A binder for this site on YtrA, an HTH-type transcriptional repressor from Oceanivirga, faced a mixed chemical problem. The largely helical surface set leucines and isoleucines among lysines and carboxylates, and covering greasy side chains can strip water from the charges beside them.

Target sequence: MEFNNKSPIYIQIVDEIIDDIIKKKYVAGEKMISIRDLAVKYTINQNTAMKCLKELELLGIIENRRGIGYFLTEDSKKISSLKKEKVKTSIKNFIKDMSVAGFTKDEIIELIEKEYE

Starting antibody Fv: VH: DVQLQESGPSLVKPSQTLSLTCSVTGDSIENGQGSWIRKFPGNRLEYMGYVIIYNLAVYNPSLKSRISITRDTSKNQYYLDLNSVTTEDTATYYCANLVNDYWGQGTLVTVSA VL: DIVLTQSPATLSVTPGNSVSLSCRASQSVNTDLHWYQQKSHESPRLLIKAASTLASGIPSRFSGSGSGTDFTLSINSVETEDFGMYFCQQDLVSPQTFGGGTKLEIK

A model of the two together, with the target as the first chain:
């Protein structure tokens, strides 16, 4: 796993877990990756892995069941809102990149329509 | 150099919404954590909450029903909205990136009838 | 919420002398306790991270120690630029909390 140095490692891992949730690698109420397995997967210590899962719990995305582990929330509104926010962010970043490259709104729309054909 | 600058009203009437903007220059907020902290008269500091990627936020439970912290990466700004203010909300408000130890200069907001 | 109790509330010192400031947590924060300095009309500035790690650009006369519930900030040979407010802060347990502060003033 490769991390960039501009953001805390735990935020980068939280982002990847959110991406996995959105890609439906987890279903509502499913058991999430354990602290130990997360630490192995990303080659991080268990304290960092615990902080990542604790952050997701504070955000209401996962729930801790004592003695069992973390589970994806049953709150479908929360997951839908998260997906909407990630899509919005991707669109904003795309528009920013295209504007820097000199494309106008109409040119971007035309290019998008062509890719759907 | 990274700089954070708070802006907004210095006087707000009770029951109104306090809205502040934190403008960040010198670095992108895209992958950062933006925090709001306030200092009351008498030097008491209160951590209000933070926002990260995707406008995901964590709030101090004492403020949860009244607070909203958001961001706009296209403007490179963080925002604080605090609803239904009272005179007890009079404080100096700071935006900060506590991970990298960057603080705004603070803005005094007085809540007065 | 974790309450951080700082003592003394005010500490008067002659420049050149050494001082210690105390921060006590209502429950263990492990080493997730940080120290900030705030001078008059300035923003807070990080001095010590994680109980004992000196922040970048901070003079070596500052040091921190402690873990669990009892923490100390020490200043060896206080200089006139050191007068102001000192706050401890914990970020182990949400919500993050600050201590009530210690005012360091000239005797």
């Amino acid at each position: 796993m490769e991390f960039n140095n501009k953001s805390p490692i735990y935020i980068q891992i939280v982002d990847e877990i959110i991406d996995d949730i959105i890609k439906k690698k987890y279903v509502a109420g499913e058991k999430m990756i354990s602290i130990r397995d997360l630490a192995v997967k990303y080659t991080i210590n268990q304290n960092t892995a615990m902080k990542c899962l604790k952050e997701l719990e504070l955000l209401g995305i996962i729930e801790n069941r004592r003695g069992i582990g973390y589970f994806l929330t049953e709150d479908s509104k929360k997951i839908s809102s998260l997906k909407k926010e990630k899509v919005k962010t991707s669109i904003k970043n795309f528009i920013k990149d295209m504007s820097v490259a000199g494309f106008t709104k109409d040119e971007i729309i035309e290019l998008i329509e062509k890719e759907y054909e | 150099d990274v700089q954070l600058q708070e802006s907004g009203p210095s006087l707000v009437k009770p029951s109104q919404t306090l809205s502040l903007t934190c403008s960040v220059t010198g670095d992108s907020i895209e992958n950062g954590q933006g925090s709001w902290i306030r200092k009351f008269p008498g030097n008491r500091l209160e951590y209000m909450g933070y926002v990260i990627i995707y406008n995901l936020a964590v709030y101090n439970p004492s403020l949860k029903s009244r607070i909203s912290i958001t961001r706009d990466t296209s403007k490179n700004q963080y925002y604080l909205d605090l609803n239904s203010v009272t005179t007890e909300d009079t404080a100096t408000y700071y935006c900060a990136n506590l991970v990298n130890d960057y603080w705004g200069q603070g803005t005094l907001v007085t809540v007065s009838a | 919420d974790i309450v951080l109790t700082q003592s003394p509330a005010t500490l008067s010192v002659t420049p050149g002398n050494s001082v210690s400031l105390s921060c006590r947590a209502s429950q263990s924060v492990n080493t997730d306790l940080h120290w900030y300095q705030q001078k008059s009309h300035e923003s807070p500035r990080l001095l010590i991270k994680a109980a004992s790690t000196l922040a970048s650009g901070i003079p070596s006369r500052f040091s921190g120690s402690g873990s669990g519930t009892d923490f100390t900030l020490s200043i060896n040979s206080v200089e006139t630029e050191d007068f102001g407010m000192y706050f401890c802060q914990q970020d182990l347990v949400s919500p993050q909390t600050f201590g009530g502060g210690t005012k360091l003033e000239i005797k």

All structures and binding outcomes here were computed, and none was measured. H: and L: mark the binder's heavy and light chains, unprefixed residues belong to the target, and numbering is sequential along each chain. Each variant was built on the running best, initially this Fv.

When H:L56A and H:V99N were introduced, the predicted verdict was a large impairment. H:Leu56 in CDR-H2 had rested against Leu59 and Leu82, and H:Val99 in CDR-H3 against Pro8. The variant could not be placed reliably, so lost hydrophobic contact was only a plausible cause.

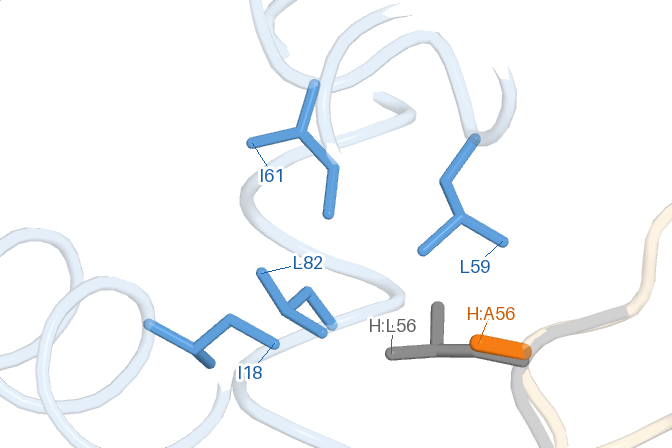
H:L56A is overlaid on the earlier pose near Leu59 and Leu82, with the old side chain gray, the new one orange and target residues blue. These views use one predicted model apiece and draw its polar contacts as dashes; the text goes by what most predictions agree on, which may be fewer bonds.

Here H:E30D with H:L56K sharply lowered predicted binding. H:Glu30 in CDR-H1 had hydrogen-bonded to Asn93. No dependable pose emerged, but aspartate may have fallen short of that partner, while lysine brought charge to a leucine patch.

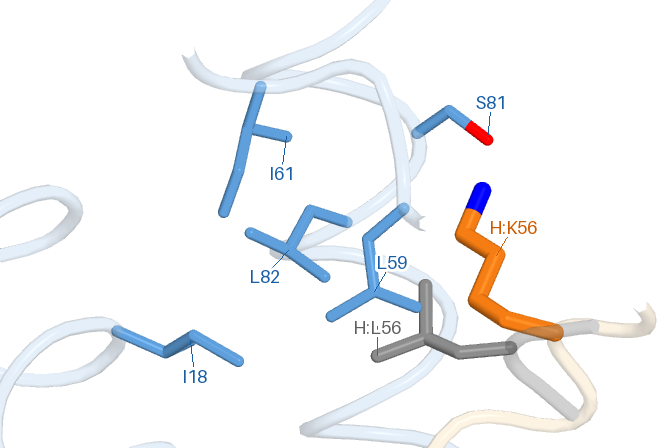
H:L56K is shown near Leu59, Ile61 and Leu82.

Against the target, H:Y54D with H:L56Y made for a far worse predicted binder. H:Tyr54 had hydrogen-bonded to Asp15 and lain against Ile18, Glu85, Lys86 and Thr89. Asp15 and Glu85 might have repelled an aspartate there, though the binding geometry was uncertain.

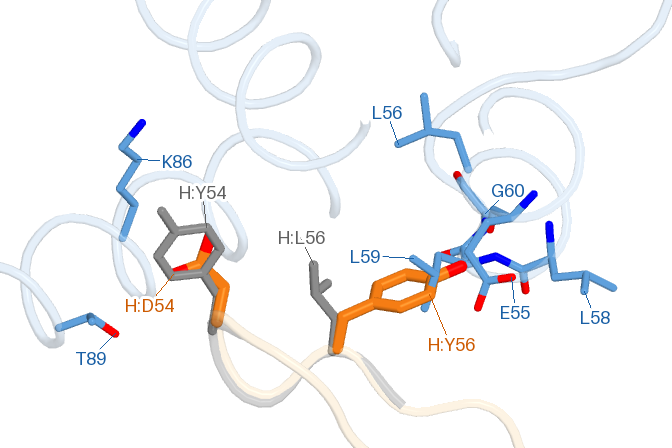
H:Y54D and H:L56Y are overlaid on the earlier pose, with Leu59, Lys86 and Thr89.

The H:Y50K plus H:Y54F variant seemed, as modelled, to bind far less strongly than the running best. Both edits removed hydroxyls that had bonded to carboxylates, H:Tyr50 to Glu55 and H:Tyr54 to Asp15. Lysine could in principle have paired with Glu55, but no credible complex supported that.

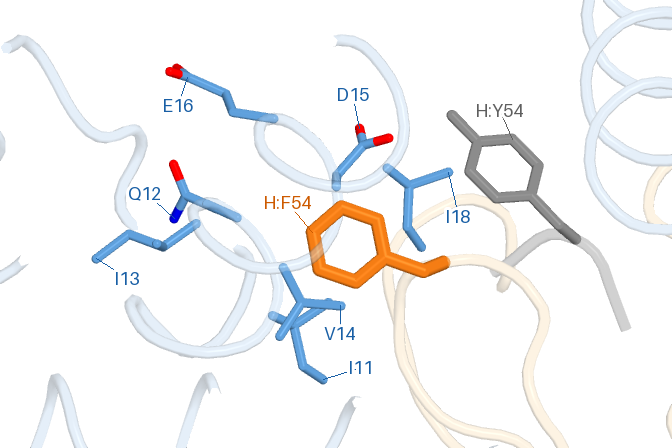
H:Y54F is overlaid on the earlier pose near Asp15 and Ile18.

With H:Y54F and H:V58P introduced, the computed verdict was severe impairment. H:Val58 had covered Leu58 and Leu59, and proline may have distorted the backbone there. With two edits and no trustworthy pose, neither could be singled out.

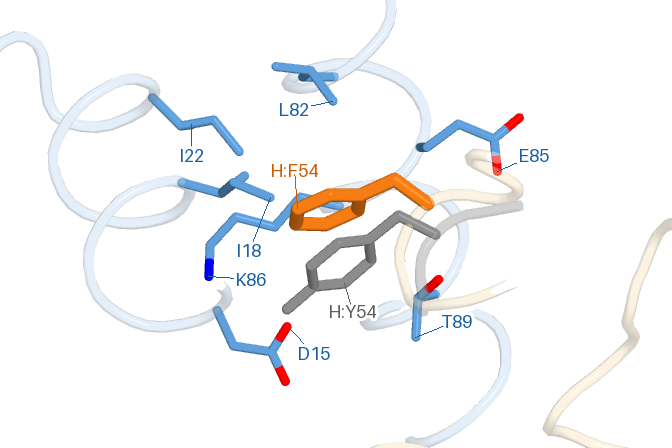
H:Y54F is shown among Asp15, Ile18, Glu85 and Lys86.

Here H:Y54F with H:L56S greatly reduced expected binding, leaving the pose unresolved. The pair removed the hydroxyl serving Asp15 and the aliphatic bulk against Leu59 and Leu82. Phenylalanine had always arrived with another edit, so its own cost remained unknown.

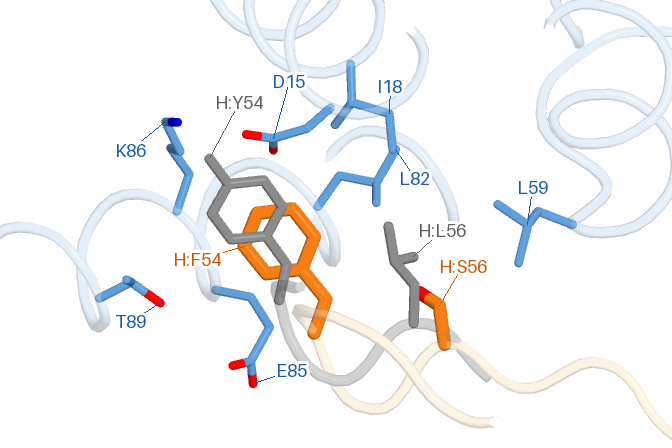
H:Y54F and H:L56S are shown with Asp15, Leu59 and Leu82.

H:Y50N with H:I53R made for a much poorer binder in the prediction. H:Ile53 had leaned on Ile11 and Asp15. Arginine might have crowded that spot, and asparagine was probably too short for Glu55, but there was no reliable structure to check.

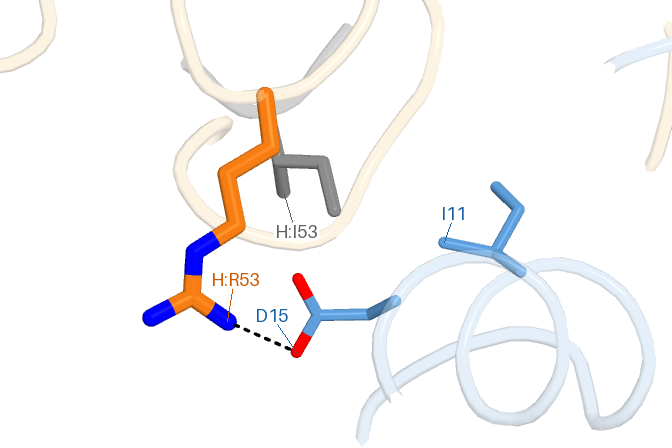
H:I53R is shown beside Ile11 and Asp15.

The H:D27E plus H:Y54V variant appeared, by computation, to bind less strongly than the running best. Position H:27 made no lasting contact either way. Valine kept Glu85, Lys86 and Thr89 but lost Asp15 and Ile18, and the bond from H:Gln33 to Tyr10 also went. New contacts, including a hydrogen bond from H:Asn55 to Glu85, apparently did not compensate. The starting Fv remained the running best.

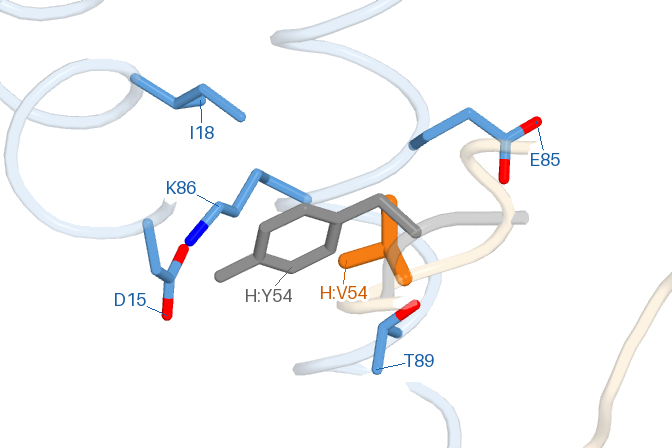
H:Y54V is shown with Asp15, Ile18, Glu85, Lys86 and Thr89.

When H:N31Y and H:G32Q were introduced, the predicted verdict was improvement. In CDR-H1, H:Asn31 had touched Ser7, whereas tyrosine lay against Ile11 and hydrogen-bonded to Asp15, suiting a spot both greasy and acidic. H:Gln32 bonded to the Lys6 backbone, where glycine had held nothing, and H:Ile52 gained contact with Glu55. Either edit could have been responsible, and both were carried forward.

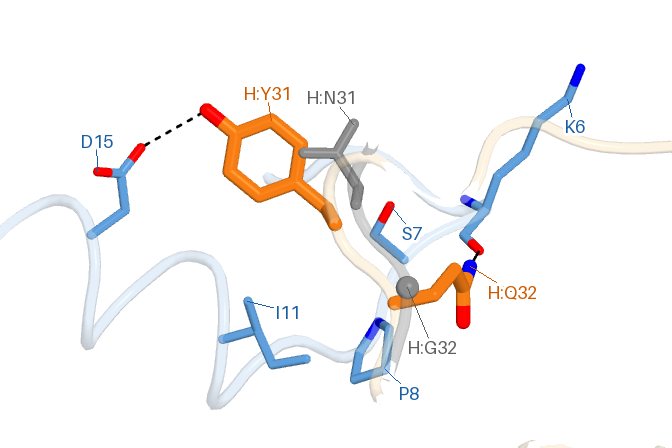
H:N31Y and H:G32Q are shown with Lys6, Ser7, Ile11 and Asp15.

Here H:Y54A with H:L56R lowered modelled binding drastically. In the new running best, H:Tyr54 bonded to both Asp15 and Lys86, while H:Leu56 met Leu59, Ile61 and Leu82. Disturbing both neighbouring anchors may explain why no convincing pose was found.

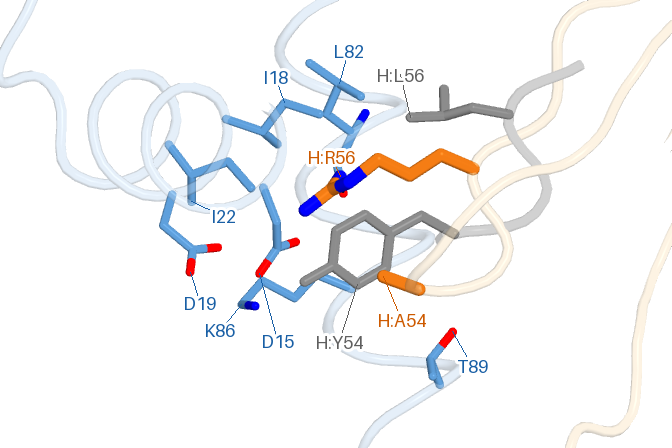
H:Y54A and H:L56R are shown with Asp15, Ile18, Leu82 and Lys86.

Against the target, H:Q33K with L:S94F made for a better predicted binder. Lysine preserved glutamine's hydrogen bond to Tyr10 and added a salt bridge to Glu55. In CDR-L3, phenylalanine met Leu58 as serine had, presumably offering more nonpolar surface. H:Ile52 also settled against Ile11 and Leu59. Both edits were kept, their separate contributions unknown.

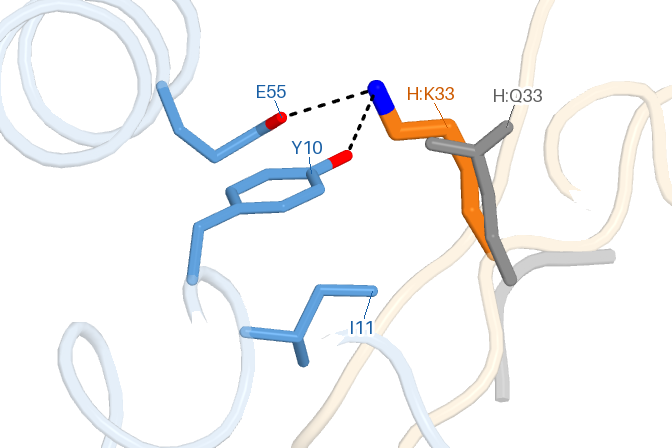
H:Q33K is shown with Tyr10, Ile11 and Glu55.

The H:V99D plus H:D101G variant seemed, in the model, to bind more strongly than the running best. H:Val99 had by then only grazed Pro8 and Tyr10. Aspartate sat against both, hydrogen-bonded to Tyr10 and formed a salt bridge with Lys51. Position H:101 had no persistent contact before or after, though glycine could have altered the loop's shape. Both edits joined the running best.

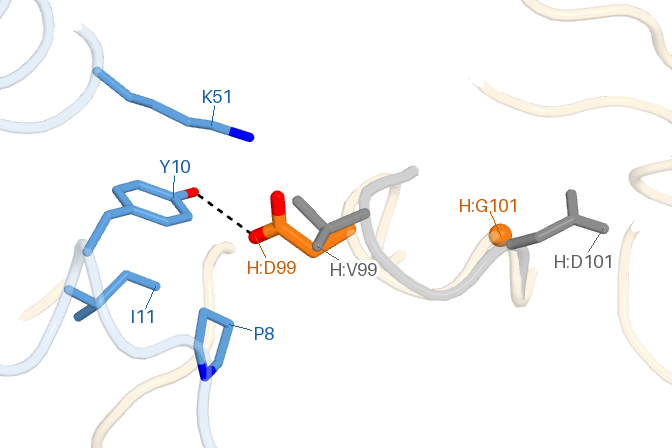
H:V99D and H:D101G are shown with Pro8, Tyr10 and Lys51.

With H:L56R and H:V58N introduced, the computed verdict was impairment. Arginine still lay along Leu59 and Leu82 and added a hydrogen bond to Ser81. Asparagine traded valine's contact with the Leu58 and Leu59 patch for a bond to the Leu58 backbone. The new bonds probably failed to repay the lost packing and the cost of desolvating polar groups.

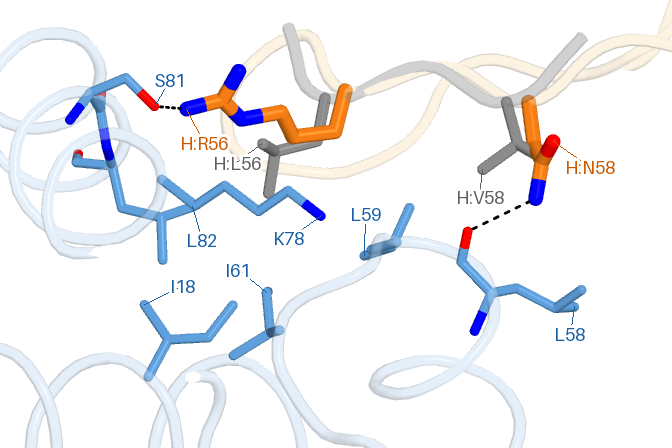
H:L56R and H:V58N are shown with Leu58, Leu59, Ser81 and Leu82.

Here H:E30L with H:Y31A kept predicted binding roughly steady, and the running best stood. Position H:30 swapped a faint contact with Asn93 for one with Thr89. Alanine gave up tyrosine's packing and its Asp15 bond, merely brushing Ser7, Pro8 and Ile11. H:Ile53 picked up Ile11, but the contacts did not really explain so small an effect.

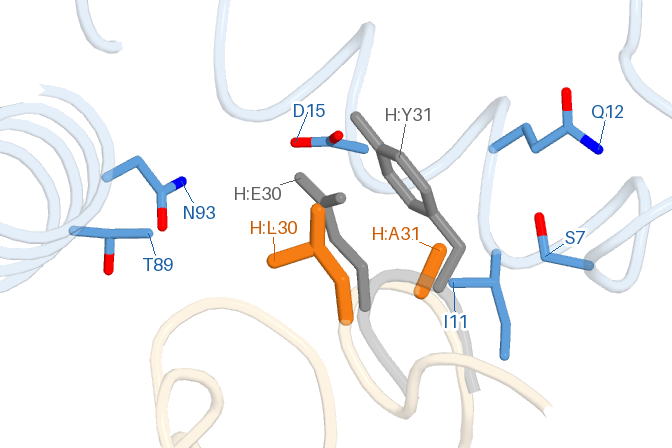
H:E30L and H:Y31A are shown with Ile11, Asp15, Thr89 and Asn93.

H:Y54L with L:L92Y made for an essentially unchanged binder in the prediction, and neither edit was kept. Leucine lost Asp15 and Thr89 but retained Ile18, Glu85 and Lys86, while position L:92 skimmed Lys54 before and after. In this background, enough bulk to reach Ile18 may have mattered more than the hydroxyl.

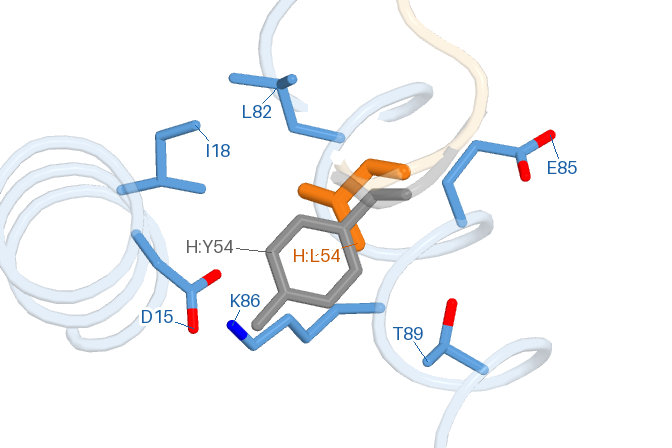
H:Y54L is shown with Asp15, Ile18, Glu85 and Lys86.

The H:Y54G plus H:D99Y variant appeared, as computed, to bind less strongly than the running best. Glycine left only a glancing contact with Glu85. H:Tyr99 kept Pro8 but forfeited the Tyr10 bond and the Lys51 salt bridge. Gains elsewhere, including a salt bridge from framework H:Asp72 to Lys92, apparently fell short.

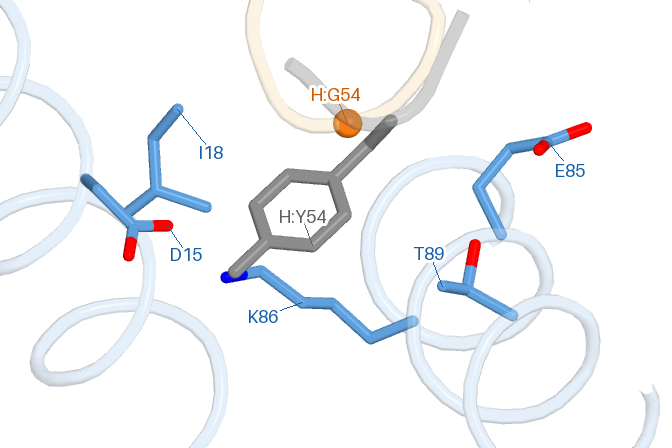
H:Y54G is shown with Asp15, Ile18, Glu85 and Thr89.

When L:A55E and L:D91L were introduced, the predicted verdict was no appreciable change. Neither position, in CDR-L2 and CDR-L3 respectively, engaged the target consistently with either side chain, which probably explained the indifference. The edits were dropped.

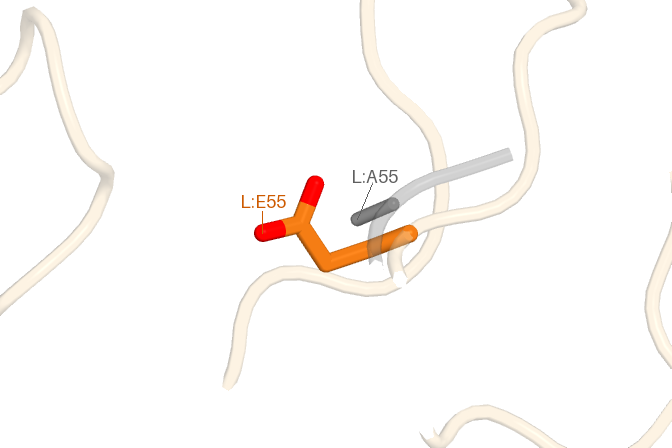
L:A55E is shown with no target residue close enough to draw.

The overall best carried H:N31Y, H:G32Q, H:Q33K, H:V99D, H:D101G and L:S94F. It had a confidently modelled interface and was predicted to bind far better than the starting Fv.

Final sequence: VH: DVQLQESGPSLVKPSQTLSLTCSVTGDSIEYQKGSWIRKFPGNRLEYMGYVIIYNLAVYNPSLKSRISITRDTSKNQYYLDLNSVTTEDTATYYCANLDNGYWGQGTLVTVSA VL: DIVLTQSPATLSVTPGNSVSLSCRASQSVNTDLHWYQQKSHESPRLLIKAASTLASGIPSRFSGSGSGTDFTLSINSVETEDFGMYFCQQDLVFPQTFGGGTKLEIK

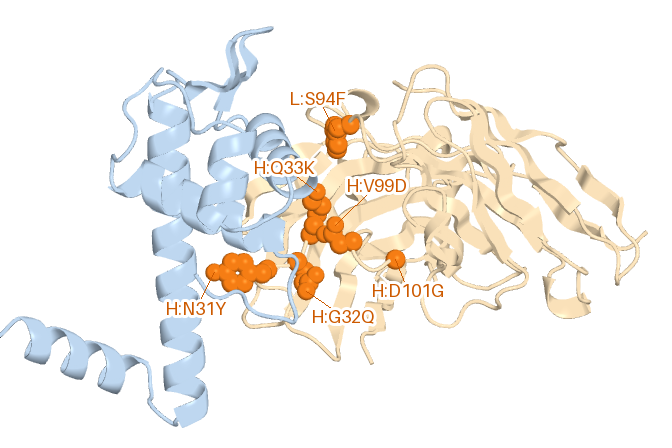
The final complex is shown with the target pale blue, the binder pale orange and side chains that differ from the start as orange spheres.

For this target, the predictions favored a hydrophobic CDR-H2 with matched polar groups around it. That meant aliphatic H:Ile52, H:Leu56 and H:Val58 over Ile11, Leu58, Leu59 and Leu82, plus tyrosine or perhaps leucine at H:54 to reach Ile18. The favored polar partners were H:Tyr50 and H:Lys33 for Glu55, H:Asp99 for Lys51 and Tyr10, and H:Gln32 for the Lys6 backbone. Aromatics at L:94 and H:31 accompanied improvements, although H:Tyr31 looked dispensable.

Because edits came in pairs, these individual preferences remained inferences. The predictions argued against small or acidic residues at H:54, replacing leucine at H:56, proline or asparagine at H:58, and giving up the partners of Glu55 and Lys51. Over the leucine patch, they favored nonpolar packing above extra hydrogen bonds.